Side-chain swaps in a nanobody against a Bacteroidota DNA-binding protein

The target was a DNA-binding protein from Bacteroidota, possibly a single domain of it.

Target sequence: MKPFTFDQIPKLMGKLLDKMDHIESLLKSIGPRQKTEDQLFSVNEAAQFLNLSVATLYSKVSRNEIPVFKKGKRLYFSKSELTAWIESGKMLTNEELVKRQL

Starting nanobody: QVQLQESGGGLVQAGGSLRLSCAASGSNVEDNMITWYRQAPGKQREWVATMIDDDDLEYASSVEGRFTLSRDNAKNTVYLQMNSLKPEDTAVYYCNLFDDFGQYWGQGTQVTVSS

Predicted structure:
């Protein structure tokens, strides 16, 4: 006696399609929305991103004024950390300052 | 401990040449990023040149074509050859070694270029 008969194929195919639909849904919910991978910049790319000269960027690194990674012989800069670093220098409007005191 | 010792500074006439040396101990110049900075009186420290590797050298625009980086790995030493010196090059020159743990500095060597 065989465990799988011809009569079982339509039901099994339906279950397979259901599983594929579920997997597809999971990939759509994870893949596009979870592509928040940080980008690493070289010194030249970071300077360009920040609209600074390379000389200014090296000077800031020398003073520990900017987030940076050193690995091997090269410097790397996280785009997300550089963005946060820019945002930490935000000058608040008078309206925003009043809101924070509450 | 990583230690850096700069040498080769001095007084020179405009148009002259000097060679600065940065001798390292406790870390290898071959394996790490080596940078020269300079600081004139009353000014912020400014970037001069970076050696990433023998074929990956970067220079500030103010010194490009006049200054040349080199190294001697057997002596664990990086050199800055400074040609066609100008009074604007007068500063204390600092060597910086950046390894995977942090930045290390020498005490600096004075370069004075008279007109």
């Amino acid at each position: 006696m065989k465990p799988f008969t011809f009569d079982q194929i339509p039901k099994l195919m339906g279950k397979l399609l259901d599983k594929m639909d579920h997997i597809e849904s999971l990939l759509k919910s994870i893949g596009p929305r979870q592509k928040t991978e940080d980008q690493l910049f070289s010194v030249n790319e970071a300077a360009q991103f920040l609209n600074l000269s390379v000389a200014t960027l090296y000077s800031k690194v020398s003073r520990n004024e900017i987030p940076v990674f050193k690995k091997g012989k090269r410097l790397y800069f996280s785009k997300s950390e550089l963005t946060a670093w820019i945002e930490s220098g935000k000058m608040l409007t008078n309206e925003e300052l009043v809101k924070r005191q509450l | 401990q990583v230690q850096l010792q700069e040498s080769g500074g001095g007084l020179v006439q405009a148009g002259g040449s000097l060679r600065l040396s940065c001798a390292a101990s406790g870390s290898n110049v071959e394996d790490n990023m080596i940078t020269w900075y300079r600081q004139a009186p009353g000014k912020q420290r400014e970037w001069v040149a970076t050696m990433i590797d023998d074929d990956d050298l970067e220079y500030a625009s103010s010194v490009e074509g006049r200054f040349t980086l080199s190294r001697d790995n057997a002596k664990n030493t990086v050199y800055l050859q400074m040609n066609s010196l100008k009074p604007e090059d007068t500063a204390v020159y600092y060597c910086n070694l950046f390894d995977d743990f942090g930045q290390y500095w020498g005490q600096g060597t004075q370069v004075t270029v008279s007109s």

The site comprised a target helix bearing Y58, V61 and S62, and an adjoining stretch of strand and loop bearing K70, K73, R74 and L75. Numbering is sequential along each chain and follows no antibody scheme. All structures and binding effects were predicted from computer models, and none was measured. Each mutant was made from the current lead, initially the starting nanobody, and compared with it.

Mutant 1. T50→M altered a CDR2 residue that rested against target Y58. Following this swap, the target was predicted to be bound less well than by the current lead. Methionine still touched Y58 and binder M33 reached target K70 and K73, but framework W47 lost target V54. The longer side chain may have displaced its neighbours.

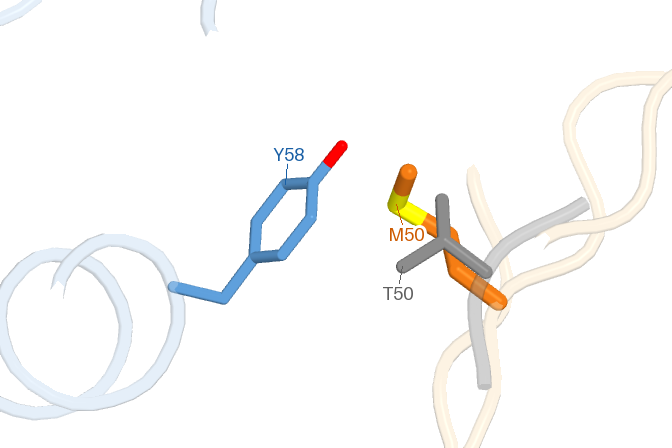
T50→M beside target Y58, with the old side chain gray, the new one orange and target residues blue. The close-ups each come from a single predicted structure, whose polar contacts are dashed; a bond that most other predictions lack is treated as absent in the text.

Mutant 2. N32→L and M33→G in CDR1 came with D56→W in CDR2. N32 had grazed target K70 and K73, M33 lay against L75, and D56 formed a salt bridge with R74. For this combination, predicted binding was far lower, and no reliable pose emerged. Removing both a packing side chain and a charge pair could account for this.

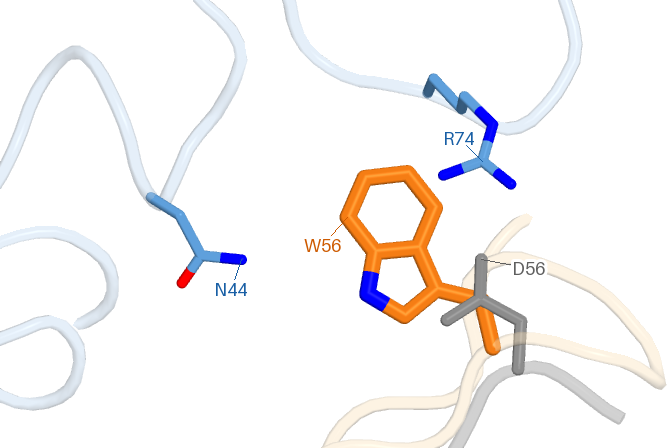
D56→W near target N44 and R74, with the mutant laid onto the earlier pose.

Mutant 3. D31→E, T50→I and D53→T changed binder residues that, respectively, brushed target G72 and K73, packed against Y58, and paired with the charge of K73. The computed consequence for complex formation was a loss. The binder could not be placed with confidence, so the missing acid opposite K73 was only one possible cause.

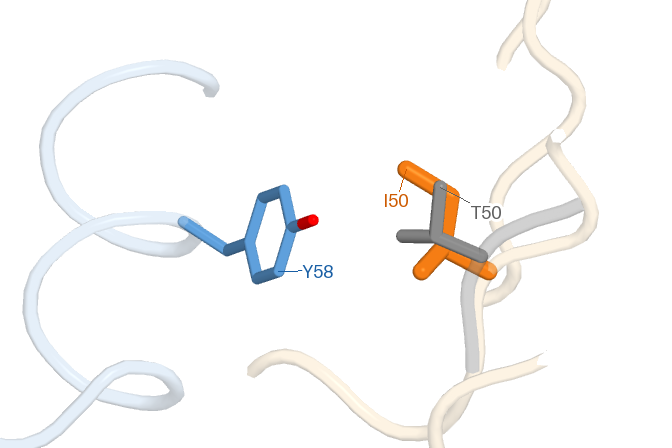
T50→I beside target Y58.

Mutant 4. M33→I and D56→S altered the contacts with target L75 and R74. They came with F98→N in CDR3, where the ring lay against target V61, K70 and L75 and the backbone hydrogen-bonded to K70. Following these swaps, the target was expected to be bound far less well, and the pose was uncertain. Nonpolar packing and charge pairing had probably suffered together.

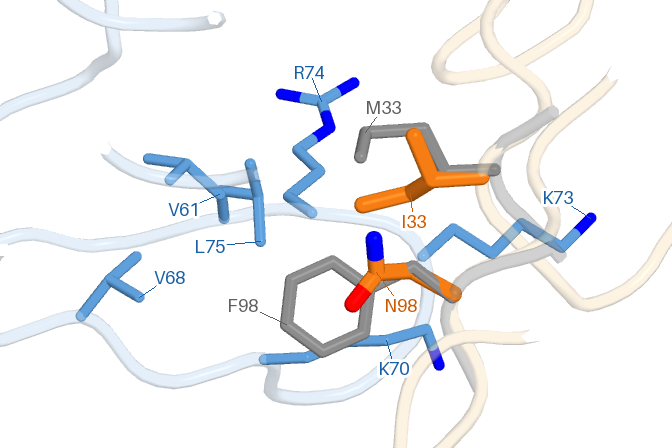
M33→I and F98→N among target V61, V68, K70, K73, R74 and L75.

Mutant 5. F98→N alone replaced the ring that touched target V61, K70 and L75. For this swap, modelled binding was lower. Asparagine kept the backbone bond and packing with K70 but no longer reached V61 or L75. A small polar side chain apparently could not cover this nonpolar patch.

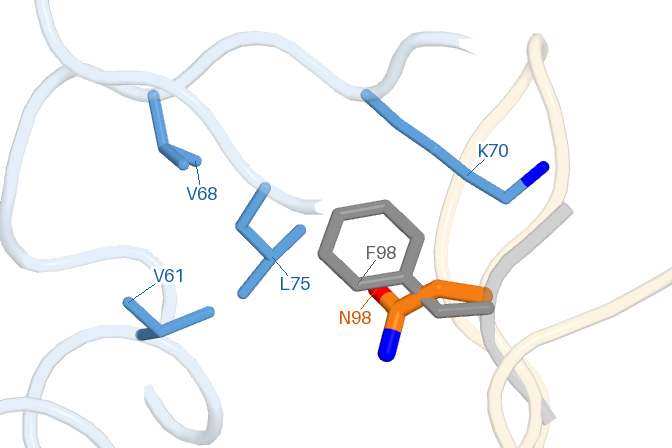
F98→N with target V61, V68, K70 and L75.

Mutant 6. T50→D put an acid where threonine had packed against target Y58. The predicted consequence was a large loss, with no dependable pose. Burying a carboxylate beside an aromatic ring, away from water, was probably costly.

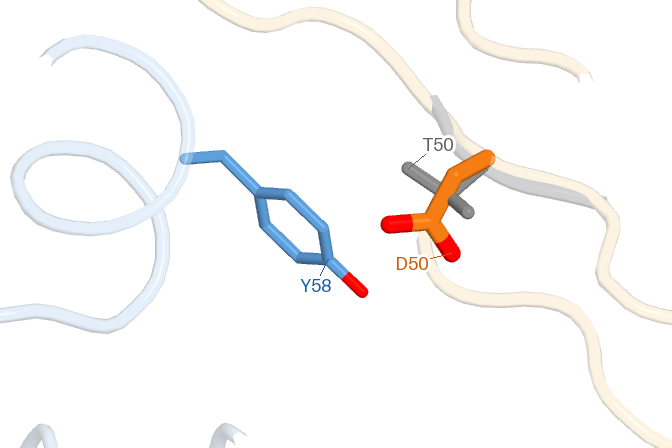
T50→D beside target Y58, with the mutant laid onto the earlier pose.

Mutant 7. I52→N in CDR2 accompanied D100→E and Q103→Y in CDR3. I52 had leaned on target K73 and R74, D100 had salt-bridged K70 and bonded to the G72 backbone, and Q103 had hydrogen-bonded to N64 and the V61 backbone. Following these swaps, the target was predicted to be bound much more weakly. With the pose unresolved, no single swap could be blamed.

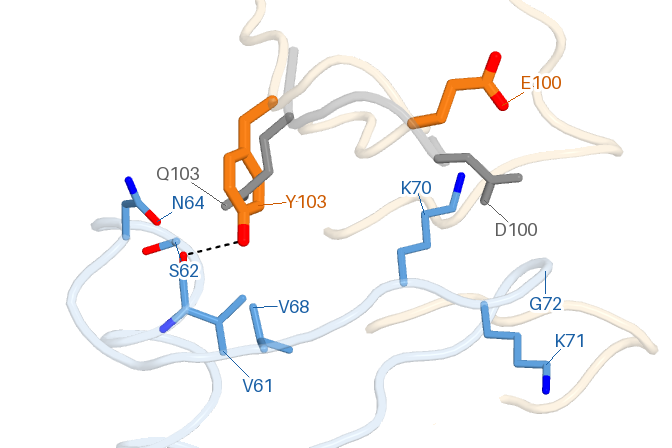
Q103→Y and D100→E near target V61, S62, N64, V68, K70, K71 and G72.

Mutant 8. M33→E, I52→D and E58→W changed binder residues that touched target L75, packed along K73 and R74, and hydrogen-bonded to Y58, respectively. For this set, computed binding was far lower, and no convincing complex formed. Acids might seem suited to a basic site, but these replaced nonpolar contacts, which probably included the hydrocarbon stems of K73 and R74.

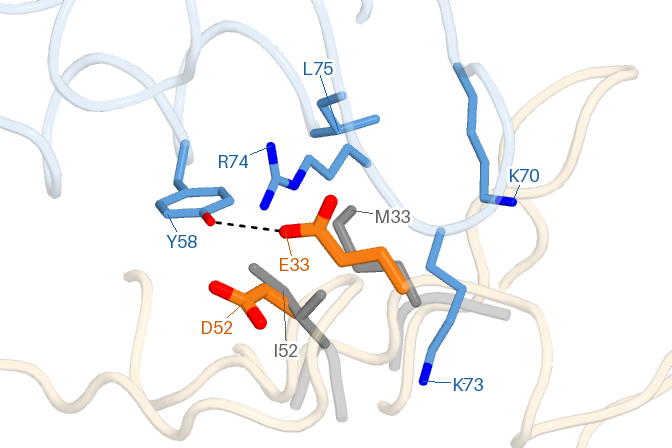
M33→E and I52→D near target Y58, K70, K73, R74 and L75.

Mutant 9. D56→E, F98→Y and F101→R were made together. D56 had paired with target R74, F98 had covered V61, K70 and L75, and F101 in CDR3 had no lasting contact. The predicted consequence was a gain, and this mutant became the current lead. E56 kept the salt bridge, Y98 retained K70 and L75, and R101 found no steady partner. The acid and the aromatic ring were preserved, but the contacts did not explain the improvement.

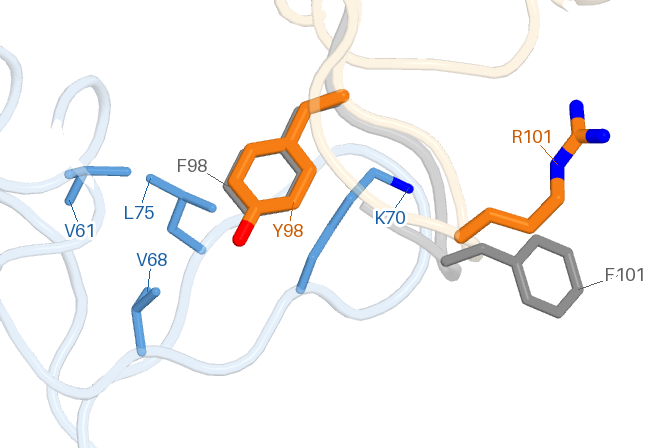
F98→Y and F101→R, shown with target V61, V68, K70 and L75.

Mutant 10. D99→G removed a CDR3 side chain that only grazed target K70. Following this swap, the target was predicted to be bound better, and the mutant became the current lead. Glycine was just as marginal a contact, so the interface offered no explanation. Shedding an acid with no firm partner may have helped.

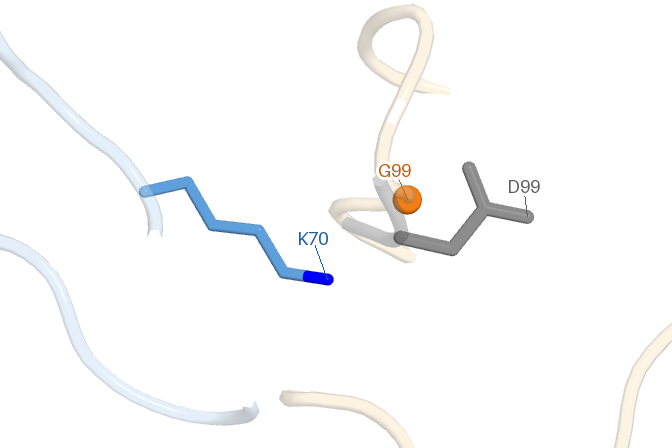
D99→G near target K70, with the old binder laid onto the new pose.

Mutant 11. M33→E, T50→I and Y98→W altered the binder's packing against target L75, against Y58, and against V61, K70 and L75, respectively. For these swaps, modelled binding was far lower. E33 touched K73 and bonded to the L75 backbone, I50 stayed on Y58, W98 reached V68, and binder Q103 engaged S62. However, binder E58 lost its hydrogen bond to target Y58, and D100 lost its salt bridge to K70. The bulkier residues may have shifted the fit.

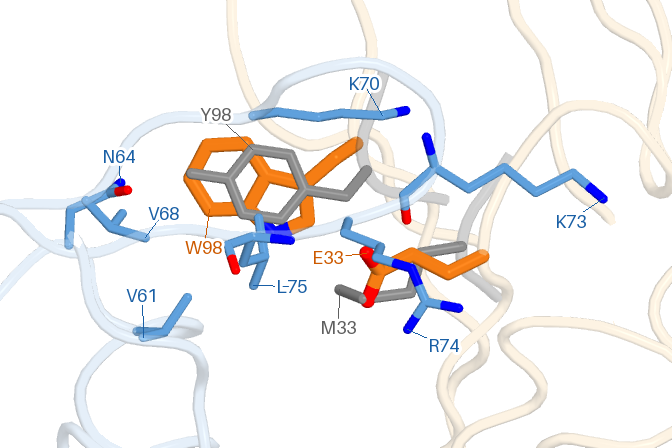
Y98→W and M33→E near target V61, N64, V68, K70, K73, R74 and L75, with the old binder laid onto the new pose.

Mutant 12. M33→Q, G99→I and D100→K changed the residue on target L75, the one grazing K70, and the one salt-bridged to K70. The computed consequence was a gain, and all three swaps passed into the current lead. Q33 still packed on L75 and added hydrogen bonds to target Y58 and the backbones of K73 and L75. I99 remained peripheral, while K100 traded the salt bridge for a backbone-to-backbone bond with K70. Elsewhere, the binder's D31 backbone bonded to K70, Y98 reached V68, and R101 settled on F69. This wider network plausibly drove the gain, although no swap was tested alone.

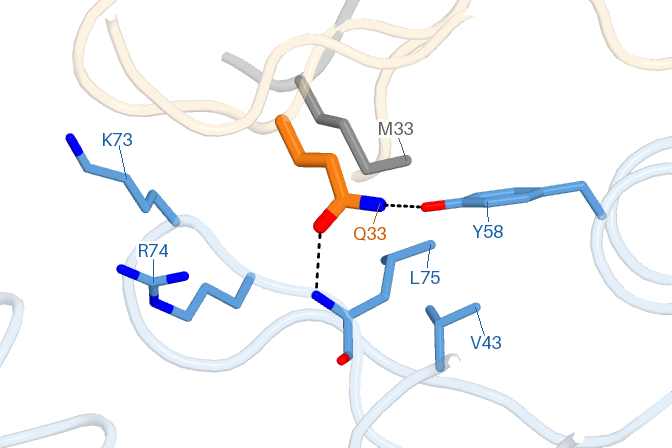
M33→Q among target V43, Y58, K73, R74 and L75.

Mutant 13. D31→G, T50→I and Y98→D were combined. The D31 backbone had bonded to target K70, T50 by now hydrogen-bonded to Y58 as well as packing on it, and Y98 covered V61, V68 and L75. Following these swaps, the target was expected to be bound far less well, and no trustworthy pose was found. An acid on the nonpolar patch and the missing hydroxyl at position 50 were both plausible causes.

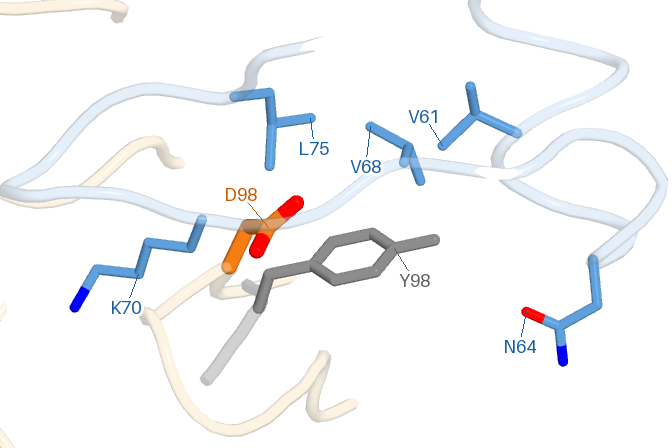
Y98→D near target V61, N64, V68, K70 and L75, with the mutant laid onto the earlier pose.

Mutant 14. D31→T and Y98→H altered the same contacts with target K70 and the nonpolar patch. They came with R101→I, where arginine lay on target F69 and salt-bridged E81. For this combination, predicted binding was far lower. T31 merely brushed K73, H98 kept only L75, and I101 had no stable contact. Binder Q33 also lost its bonds to Y58 and the L75 backbone, and K100 its bond to K70, suggesting a general loosening.

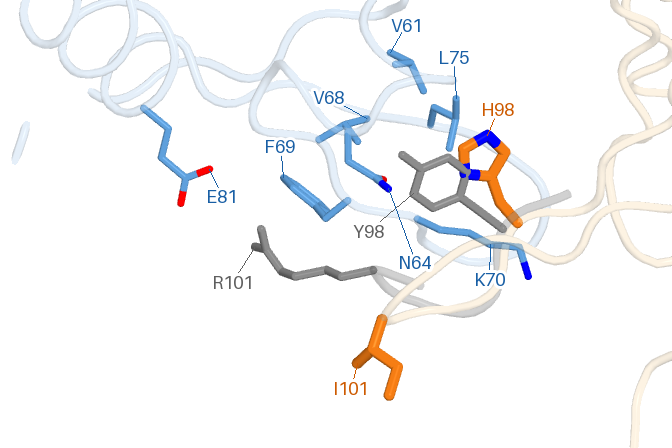
Y98→H and R101→I with target V61, N64, V68, F69, K70, L75 and E81.

Mutant 15. R101→W alone replaced the arginine that engaged target F69 and E81. The modelled consequence was a large loss. Tryptophan held neither partner, and in CDR1 the bonds from D31 to K70 and from Q33 to Y58 and the L75 backbone disappeared. The long, charged arginine had probably anchored CDR3 and steadied the neighbouring loop.

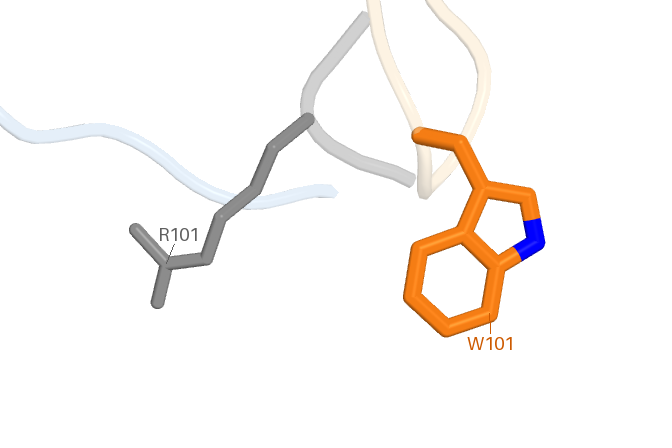
R101→W, with the old binder laid onto the new pose and no target residue near enough to draw.

Mutant 16. T50→L replaced the threonine that packed against and hydrogen-bonded to target Y58. Following this swap, the target was predicted to be bound less well. Leucine kept only the packing. Binder E58 also lost its bond to Y58, W47 lost V54, and Q33 lost the L75 backbone. As with methionine, a larger side chain lacking a hydroxyl seemed to disturb its surroundings.

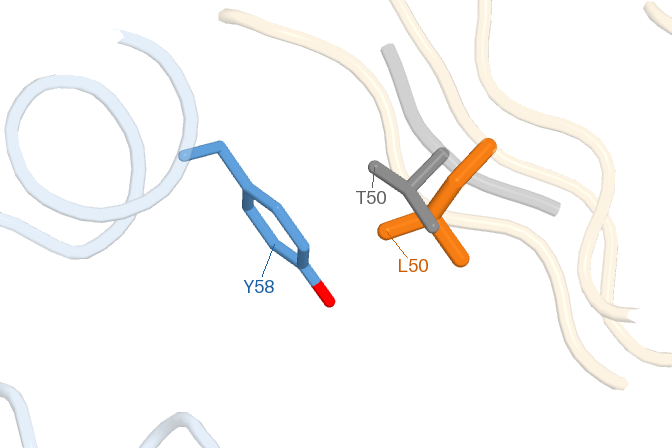
T50→L beside target Y58.

Mutant 17. T50→Y, Y98→D and R101→K changed the binder residues facing target Y58, the V61, V68 and L75 patch, and F69 and E81, respectively. For these swaps, computed binding was far lower, and the pose could not be settled. Crowding at position 50 and charge on the nonpolar patch could each have contributed, so whether lysine could replace arginine remained open.

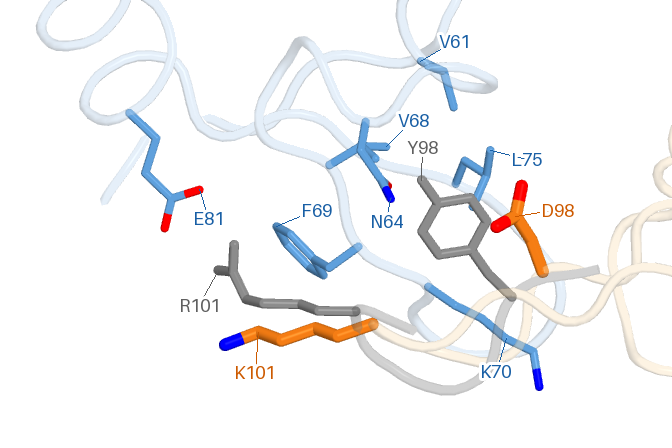
R101→K and Y98→D near target V61, N64, V68, F69, K70, L75 and E81, with the mutant laid onto the earlier pose.

The best design overall was mutant 12, which carried M33→Q, D56→E, F98→Y, D99→I, D100→K and F101→R relative to the start. It was predicted to bind far better than the starting nanobody, with a confidently modelled interface.

Final sequence: QVQLQESGGGLVQAGGSLRLSCAASGSNVEDNQITWYRQAPGKQREWVATMIDDDELEYASSVEGRFTLSRDNAKNTVYLQMNSLKPEDTAVYYCNLYIKRGQYWGQGTQVTVSS

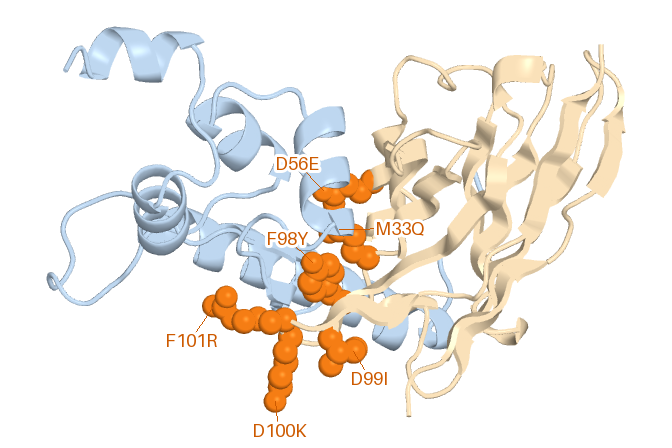
The final complex, with the target pale blue, the binder pale orange and side chains that differ from the start as orange spheres.

The predictions favored a binder that surrounded target Y58, covered the V61, V68 and L75 patch, and hydrogen-bonded along the stretch from K70 to L75. Single swaps gave the clearest support for a small hydroxyl-bearing threonine at binder position 50, an aromatic ring at 98 (phenylalanine or tyrosine), and arginine at 101 facing target F69 and E81. Position 99 did better without its aspartate.

With less direct evidence, the predictions also favored a neutral glutamine at 33, isoleucine at 52 along target K73 and R74, and acids at 53 and 56 to pair with those charges. Binder E58 bonded to target Y58, and Q103 and framework Y37, W47 and W105 held the helix. The salt bridge from position 100 proved dispensable in the final combination. The changes to avoid were larger or acidic residues at 50, small polar ones at 98, and tryptophan at 101. Despite the basic site, every mutant that put an acid at a packing position was predicted to bind far worse.